The starting design is an 84-residue minibinder that lays two helices against a DeoR/GlpR family DNA-binding transcription regulator from Staphylococcus.

Starting design: SKLSDENIQDAVNAAIFAVRRMQTGDGEEAEEYEEQLRDALRFLVEEGEAERFAEALEARAGEGYADEVRRAEEMLAEVERELQ

Target: MASVAAKHIKANDVIYIDTGTTTVHILDYVNTEIPLTIISNSLDIINKASLFKNVSLFIIGEKFKYRTRSFIGIDSNTLIEKFNIDKAFMAATGIDIKNGLSNAELEENIIKKLIVSRSKYTCALVDHTKIGESTLLTFMECEELDSLITNKLPNQAFIDFFKEHNINIEI

In silico complex, binder last:
């Protein structure tokens, strides 16, 4: 999943990398010398990005959340609104045809919605255990995705929906 | 610095949905939604958005959500007291 996501990253891209158990590994598969702008709210992703040679690194959020090791808060919304993001690599706690992509926490949902609204391409990294699941807050509709990166081919109804809406499924 | 009107409406929709799940869910599911709603309410209070949320929430009482609104208002008051 992370290695597949990394193949989308090109020199001079402006990318957002979301907090997540899979997204945290994306930078392990990226050449550390290519010029990038990296935006993240994840402490662990920020630490990895800090070792890159040609990165402009933007940290969003002002309050640290220990459970997720991420930064939250609304003061960064003004900064996010100024970005034109080439590619967003999003985590979710659920993906469902009807309810879209969802997460459980309001403060994270606010950031996710804003990032998606500022992004040209949105890739979701969601494993098969999250397919057909929904949690408290939707942050985007499935039709808004450019690609789903997963570890197993989903059921036929999901495949047919994604094909109808020209959304890639990558494994 | 401020949440968008859409963010406030999403928070109100989430609060109404969470209260319904607290009332109709089994014990573990109900506790999870209660915790998630309390976390959202704490965030709204800490960011100075509680009054704006409460006004938008109250507007839903006339749309068939009076019980959910009342419960969410009670929880907001509890959270506000906890954070004093």
């Amino acid at each position: 999943m992370a290695s597949v996501a990394a193949k989308h990253i090109k020199a001079n891209d402006v990318i957002y990398i979301d907090t997540g158990t899979t997204t945290v590994h994306i930078l392990d598969y990226v050449n550390t010398e290519i010029p990038l702008t990296i935006i993240s709210n994840s402490l662990d992703i920020i630490n990895k990005a800090s070792l890159f040679k040609n990165v402009s690194l933007f940290i969003i959020g002002e309050k640290f959340k220990y459970r997720t090791r991420s930064f939250i808060g609304i003061d960064s919304n003004t900064l996010i609104e100024k970005f034109n993001i080439d590619k967003a690599f999003m985590a979710a706690t659920g993906i469902d045809i009807k309810n879209g992509l969802s997460n459980a926490e309001l403060e994270e949902n606010i950031i996710k919605k804003l990032i998606v609204s500022r992004s040209k391409y949105t890739c979701a990294l969601v494993d098969h255990t999250k397919i057909g699941e929904s949690t408290l807050l939707t942050f985007m509709e499935c039709e808004e995705l450019d690609s789903l990166i997963t570890n197993k081919l989903p059921n036929q109804a999901f495949i047919d929906f994604f094909k109808e809406h020209n959304i890639n499924i990558e494994i | 610095s401020k949440l968008s009107d859409e963010n406030i409406q999403d928070a109100v929709n989430a609060a109404i949905f969470a209260v319904r799940r607290m009332q109709t869910g089994d014990g573990e599911e109900a506790e999870e939604y209660e915790e998630q709603l309390r976390d959202a309410l704490r965030f709204l209070v800490e960011e100075g958005e509680a009054e704006r949320f409460a006004e938008a929430l109250e507007a839903r009482a006339g749309e068939g959500y009076a019980d959910e609104v009342r419960r969410a208002e009670e929880m907001l008051a509890e959270v506000e007291r906890e954070l004093q």

All structures, and every verdict on whether a substitution strengthens, weakens or maintains binding, are computed rather than measured.

The binder's L3, N7, A11, A40, F43 and L44 cover a hydrophobic patch formed by target I74, L106 and I110, while its A14, Y33 and Q36 gather around target L136. Salt bridges join binder E6 and D10 to target K113, and binder E46 to target K63. All substitutions below are in the binder.

## Positions 17 and 43

What happens with F to W at both positions 17 and 43? The pair is predicted to diminish binding. On helix 1, W17 rests against target T135 and L136, where F17 only grazed L136. On helix 2, W43 keeps the old ring's partners. However, binder Y33 leaves target L136 and binder E46 loses its salt bridge, so the larger rings may unsettle their neighbours.

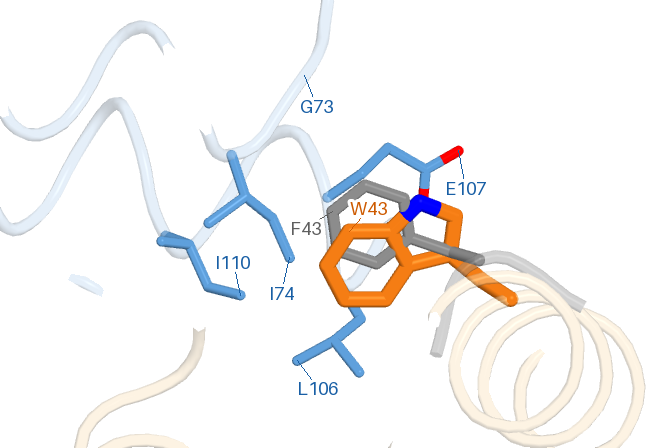
F to W at position 43, with the old side chain gray, the new one orange and target residues, including I74, L106, E107 and I110, blue. Dashes in these pictures mark polar contacts in a single prediction; only those that persist from model to model count as bonds in the text.

## Positions 7 and 44

How does the starting design respond to N to F at position 7 and L to Q at position 44? This is expected to hurt badly. The original residues touch target I110 and L106 respectively, and the mutant cannot be placed reliably. Crowding at 7, or a polar amide beside a target leucine, could be responsible.

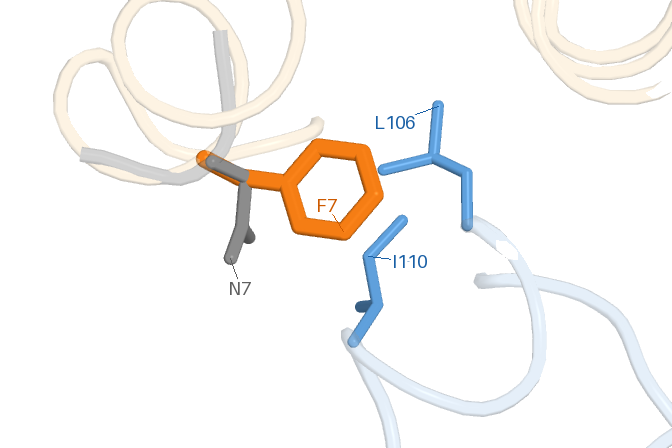
N to F at position 7, laid onto the earlier design's pose beside target L106 and I110.

## Positions 33 and 47

What about Y to Q at position 33 with E to D at position 47? These helix 2 substitutions are predicted to diminish binding sharply. Q33 gives up the tyrosine's contact with target L136, while D47 still meets target I74. Lost hydrophobic cover may contribute.

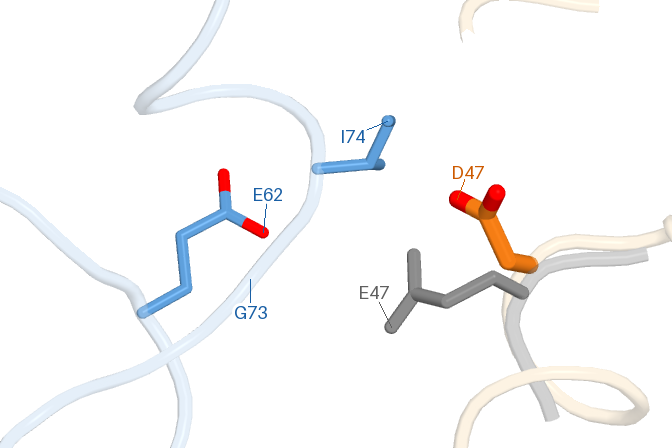
E to D at position 47, near target E62, G73 and I74.

## Positions 3 and 39

What follows from L to W at position 3 and D to E at position 39? The combination is expected to hurt. In the opening loop, W3 adds target L106 to the leucine's partners, I74 and I110, but binder F43 loses target I110. Position 39, previously without a lasting contact, now puts negative charge near target E107, where repulsion is plausible.

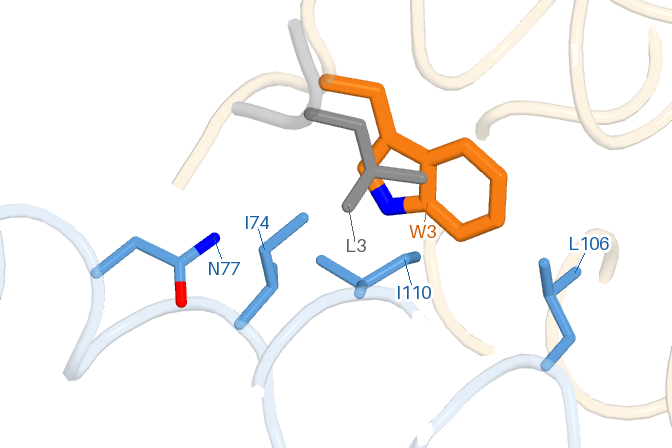
L to W at position 3, with target I74, N77, L106 and I110.

## Positions 40 and 44

How do A to P at position 40 and L to I at position 44 fare? They are predicted to diminish binding greatly. P40 still touches target L106, but I44 no longer does, and other contacts shift. Proline lacks the backbone NH that a helix uses for hydrogen bonding, so it may distort helix 2.

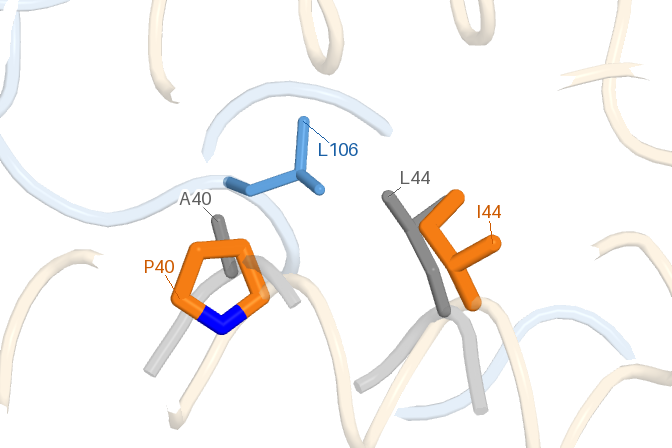
A to P at position 40 and L to I at position 44, beside target L106.

## Positions 33 and 40

What comes of Y to V at position 33 and A to I at position 40? The pair is predicted to boost binding, and both carry forward in the best design so far. I40 offers target L106 more hydrophobic surface than alanine did, while V33 only brushes target L136.

Binder F17 and A18 now cover that leucine, and binder R21 hydrogen-bonds to the backbone of target S134. These gains seem to outweigh binder L3 and F43 leaving target I110 and binder E46 losing its salt bridge, though neither substitution can be credited alone.

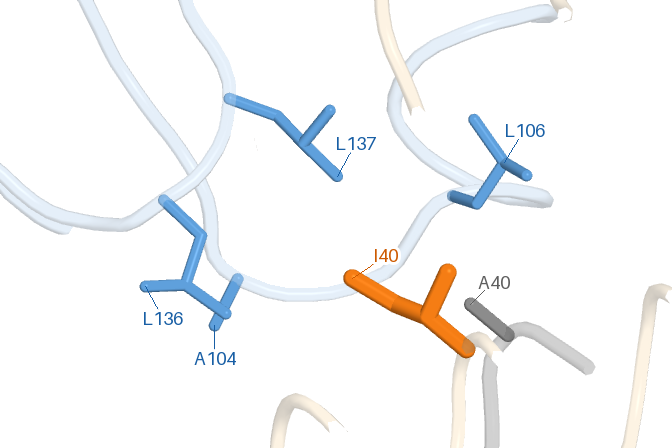
A to I at position 40, among target A104, L106, L136 and L137.

## Positions 1 and 44

On this new background, what do S to M at position 1 and L to Y at position 44 do? They are expected to hurt severely, and no dependable bound arrangement emerges. S1 had no stable contact, whereas L44 lay against target L106, making the bulky tyrosine the likelier cause.

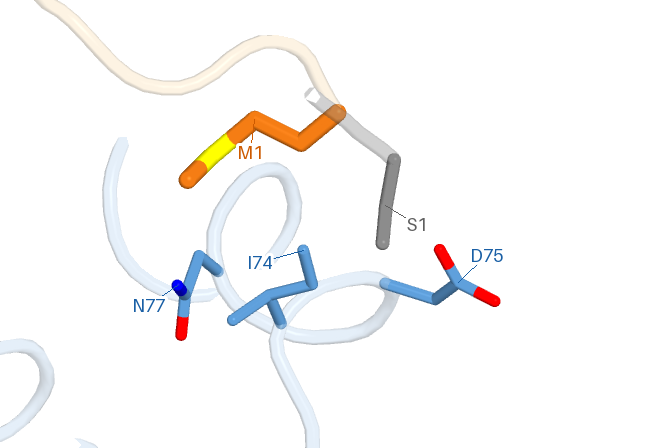
S to M at position 1, with target I74, D75 and N77.

## Positions 14 and 43

What if A to V at position 14 accompanies F to W at position 43? This is predicted to diminish binding steeply. A14 sat against target L136 and L137, and F43 against target I74, L106 and E107. The mutant's placement is uncertain, but both sites may lack room for larger side chains.

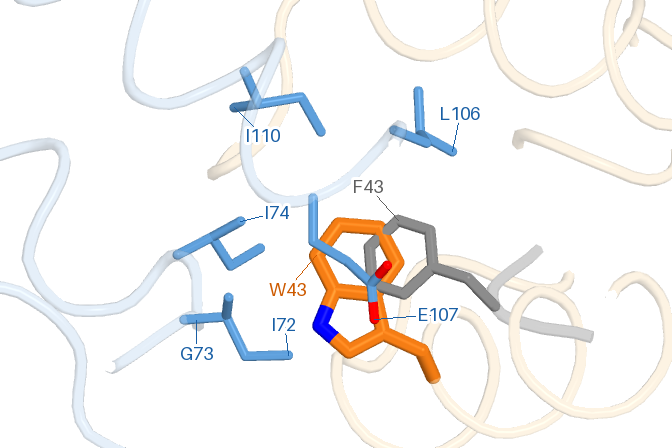
F to W at position 43, with target I74, L106, E107 and I110.

## Positions 6 and 37

How about E to K at position 6 and L to V at position 37? Together they are expected to hurt. K6 replaces a salt bridge to target K113 with neighbouring positive charges. Position 37 only skims target L136 either way, so the charge reversal probably matters more.

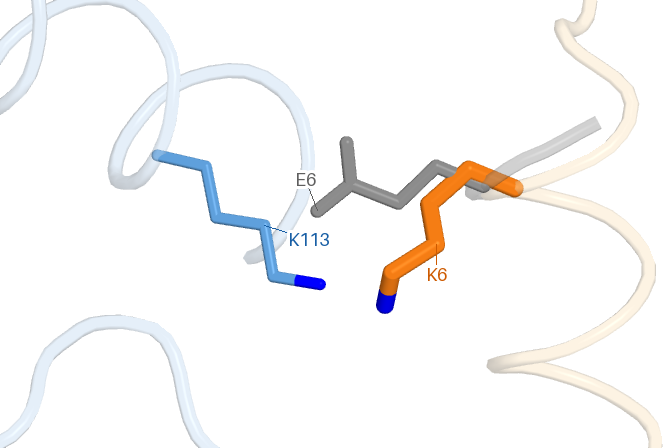
E to K at position 6, beside target K113.

## Positions 10 and 40

What is the effect of D to N at position 10 with I to Q at position 40? The pair is predicted to diminish binding heavily, leaving no trustworthy model of the complex. Asparagine lacks the charge that paired with target K113, and polar glutamine probably suits target L106 less well than isoleucine.

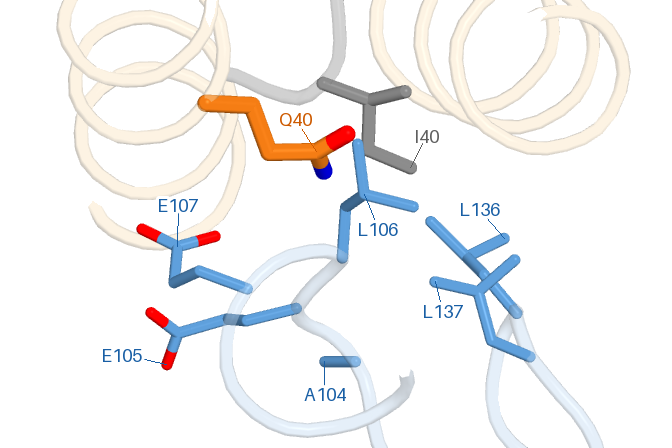
I to Q at position 40, near target A104, L106, L136 and L137.

## Positions 21 and 47

Where do R to S at position 21 and E to R at position 47 lead? They are expected to hurt. R47 settles against target I74, which the glutamate hardly reached, and forms a salt bridge with target D75. Yet the short S21 loses the hydrogen bond to the target's S134 backbone, perhaps the costlier change.

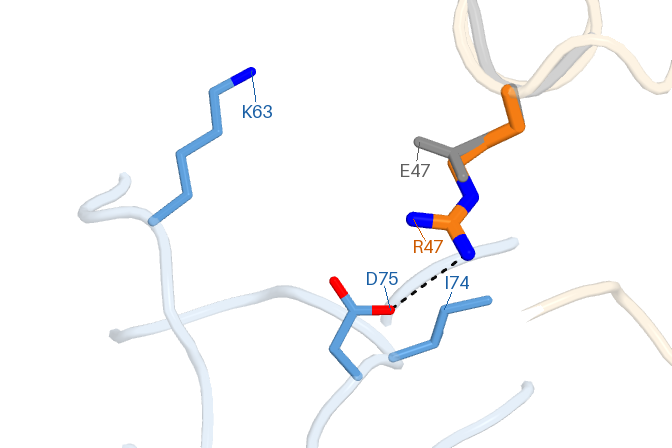
E to R at position 47, with target K63, I74 and D75.

## Positions 43 and 47

What results from F to D at position 43 and E to A at position 47? They are predicted to diminish binding greatly. D43 gains a salt bridge to target K65, but abandons target I74 and L106 and sits near the target's acidic E107 and E108. A47 loses a faint contact with target I74. Elsewhere, binder D39 and E46 gain salt bridges while binder E6 loses its own. New charge pairs apparently cannot replace the hydrophobic packing.

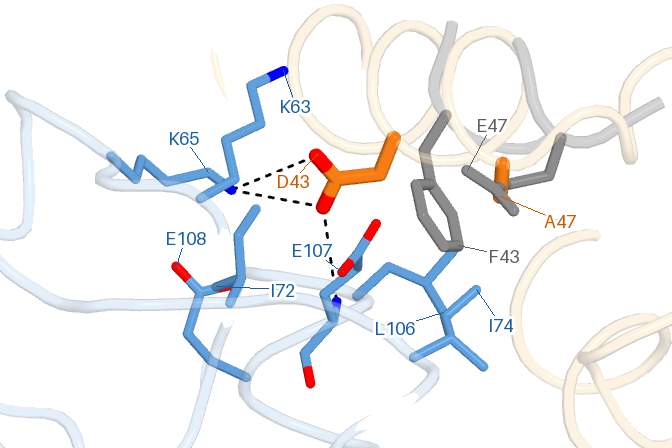
F to D at position 43 and E to A at position 47, with target K65, I74, L106, E107 and E108.

## Positions 36 and 43

How does a mutant with Q to K at position 36 and F to A at position 43 compare? Its substitutions are expected to hurt badly. K36 keeps the contact with target A104, while A43 retains target L106 and E107 but loses I74. Extra packing by binder L3 and I40 seemingly fails to make up for the missing ring.

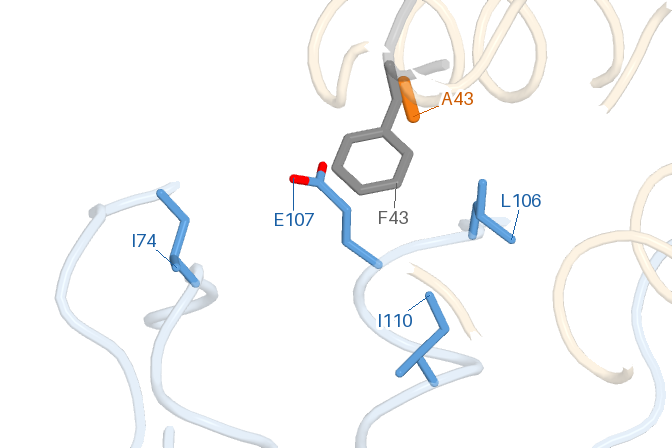
F to A at position 43, with target I74, L106, E107 and I110.

## Positions 7 and 38

What do N to T at position 7 and R to K at position 38 bring? They are expected to help, and both join the best design so far. T7 keeps the asparagine's contact with target I110 and adds L106, plausibly because threonine's methyl group suits this patch. Position 38 has no persistent target contact before or after, although its contribution cannot be excluded.

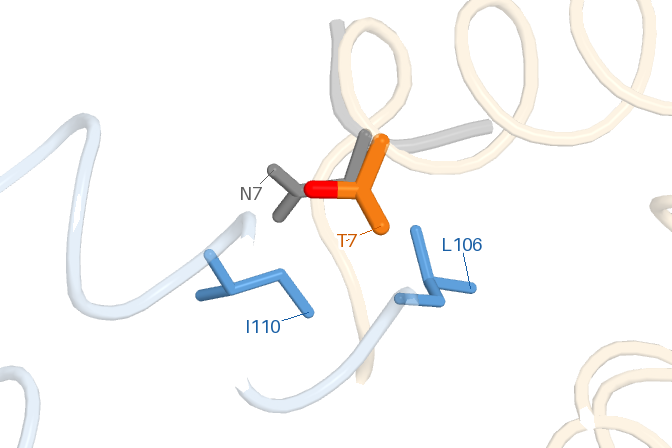
N to T at position 7, beside target L106 and I110.

## Positions 10 and 39

What happens with D to E at position 10 and D to Y at position 39? The pair is predicted to diminish binding sharply. E10 preserves the salt bridge to target K113, but binder E6 loses its own, perhaps because the longer acid repositions the lysine. Y39 drops a marginal contact with target R67. Packing around target L136 shows both gains and losses, so the contacts do not fully explain a decline this large.

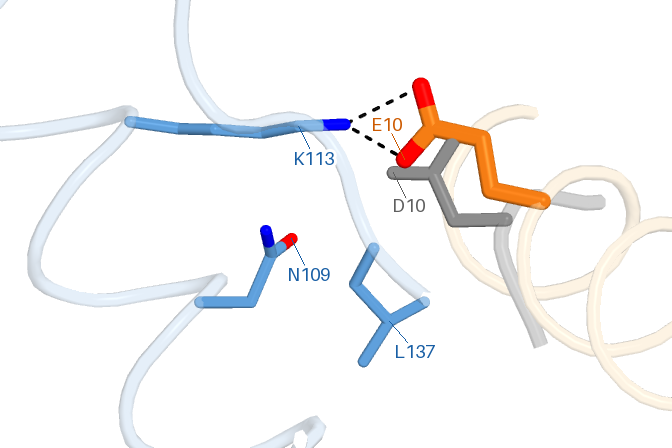
D to E at position 10, with target N109, K113 and L137.

## Positions 18 and 47

How do A to Q at position 18 and E to D at position 47 turn out? They are expected to hurt severely, and the mutant has no reliable placement. A18 lay against target L136, where glutamine may be too long and polar, while E47 only grazed target I74.

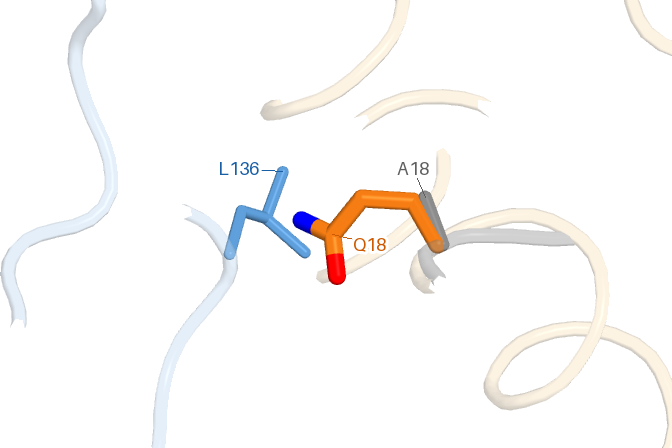
A to Q at position 18, laid onto the earlier design's pose beside target L136.

## What the predictions favor

The best design overall carries N to T at position 7, Y to V at position 33, R to K at position 38 and A to I at position 40. It is predicted to bind far better than the starting design, with a confidently modelled interface.

Final design: SKLSDETIQDAVNAAIFAVRRMQTGDGEEAEEVEEQLKDILRFLVEEGEAERFAEALEARAGEGYADEVRRAEEMLAEVERELQ

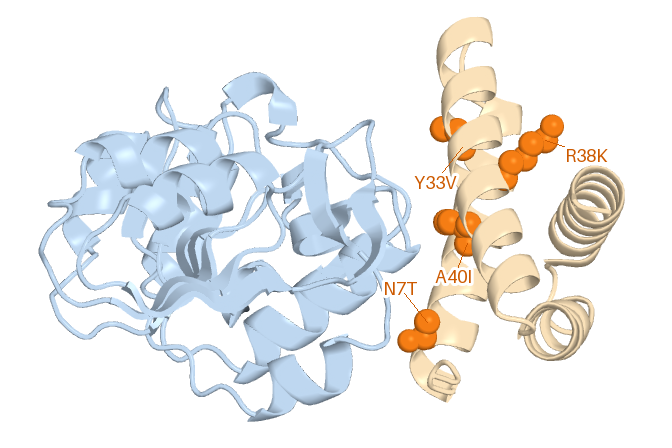
The final complex, with the target pale blue, the binder pale orange and side chains that differ from the start as orange spheres.

Because the substitutions come in pairs, preferences at single positions are inferences. The predictions favor closely fitted hydrophobic cover around target L106 and I110: a compact threonine at binder position 7, isoleucine at 40 and phenylalanine at 43, with binder L3 on target I74. They also favor keeping binder L44, since every mutant replacing it fares much worse.

Around target L136 and L137, they favor small alanines at binder positions 14 and 18 beside the ring of F17, with binder Q36 on target A104. Opposite target K113, they favor the binder's acidic E6 and D10.

They argue against extra bulk at binder positions 3, 14, 17 and 18, an aromatic ring at 7, proline or glutamine at 40, and a larger, smaller or charged residue at 43. They also disfavor disturbing the acids that face target K113, or trading hydrophobic packing for new salt bridges.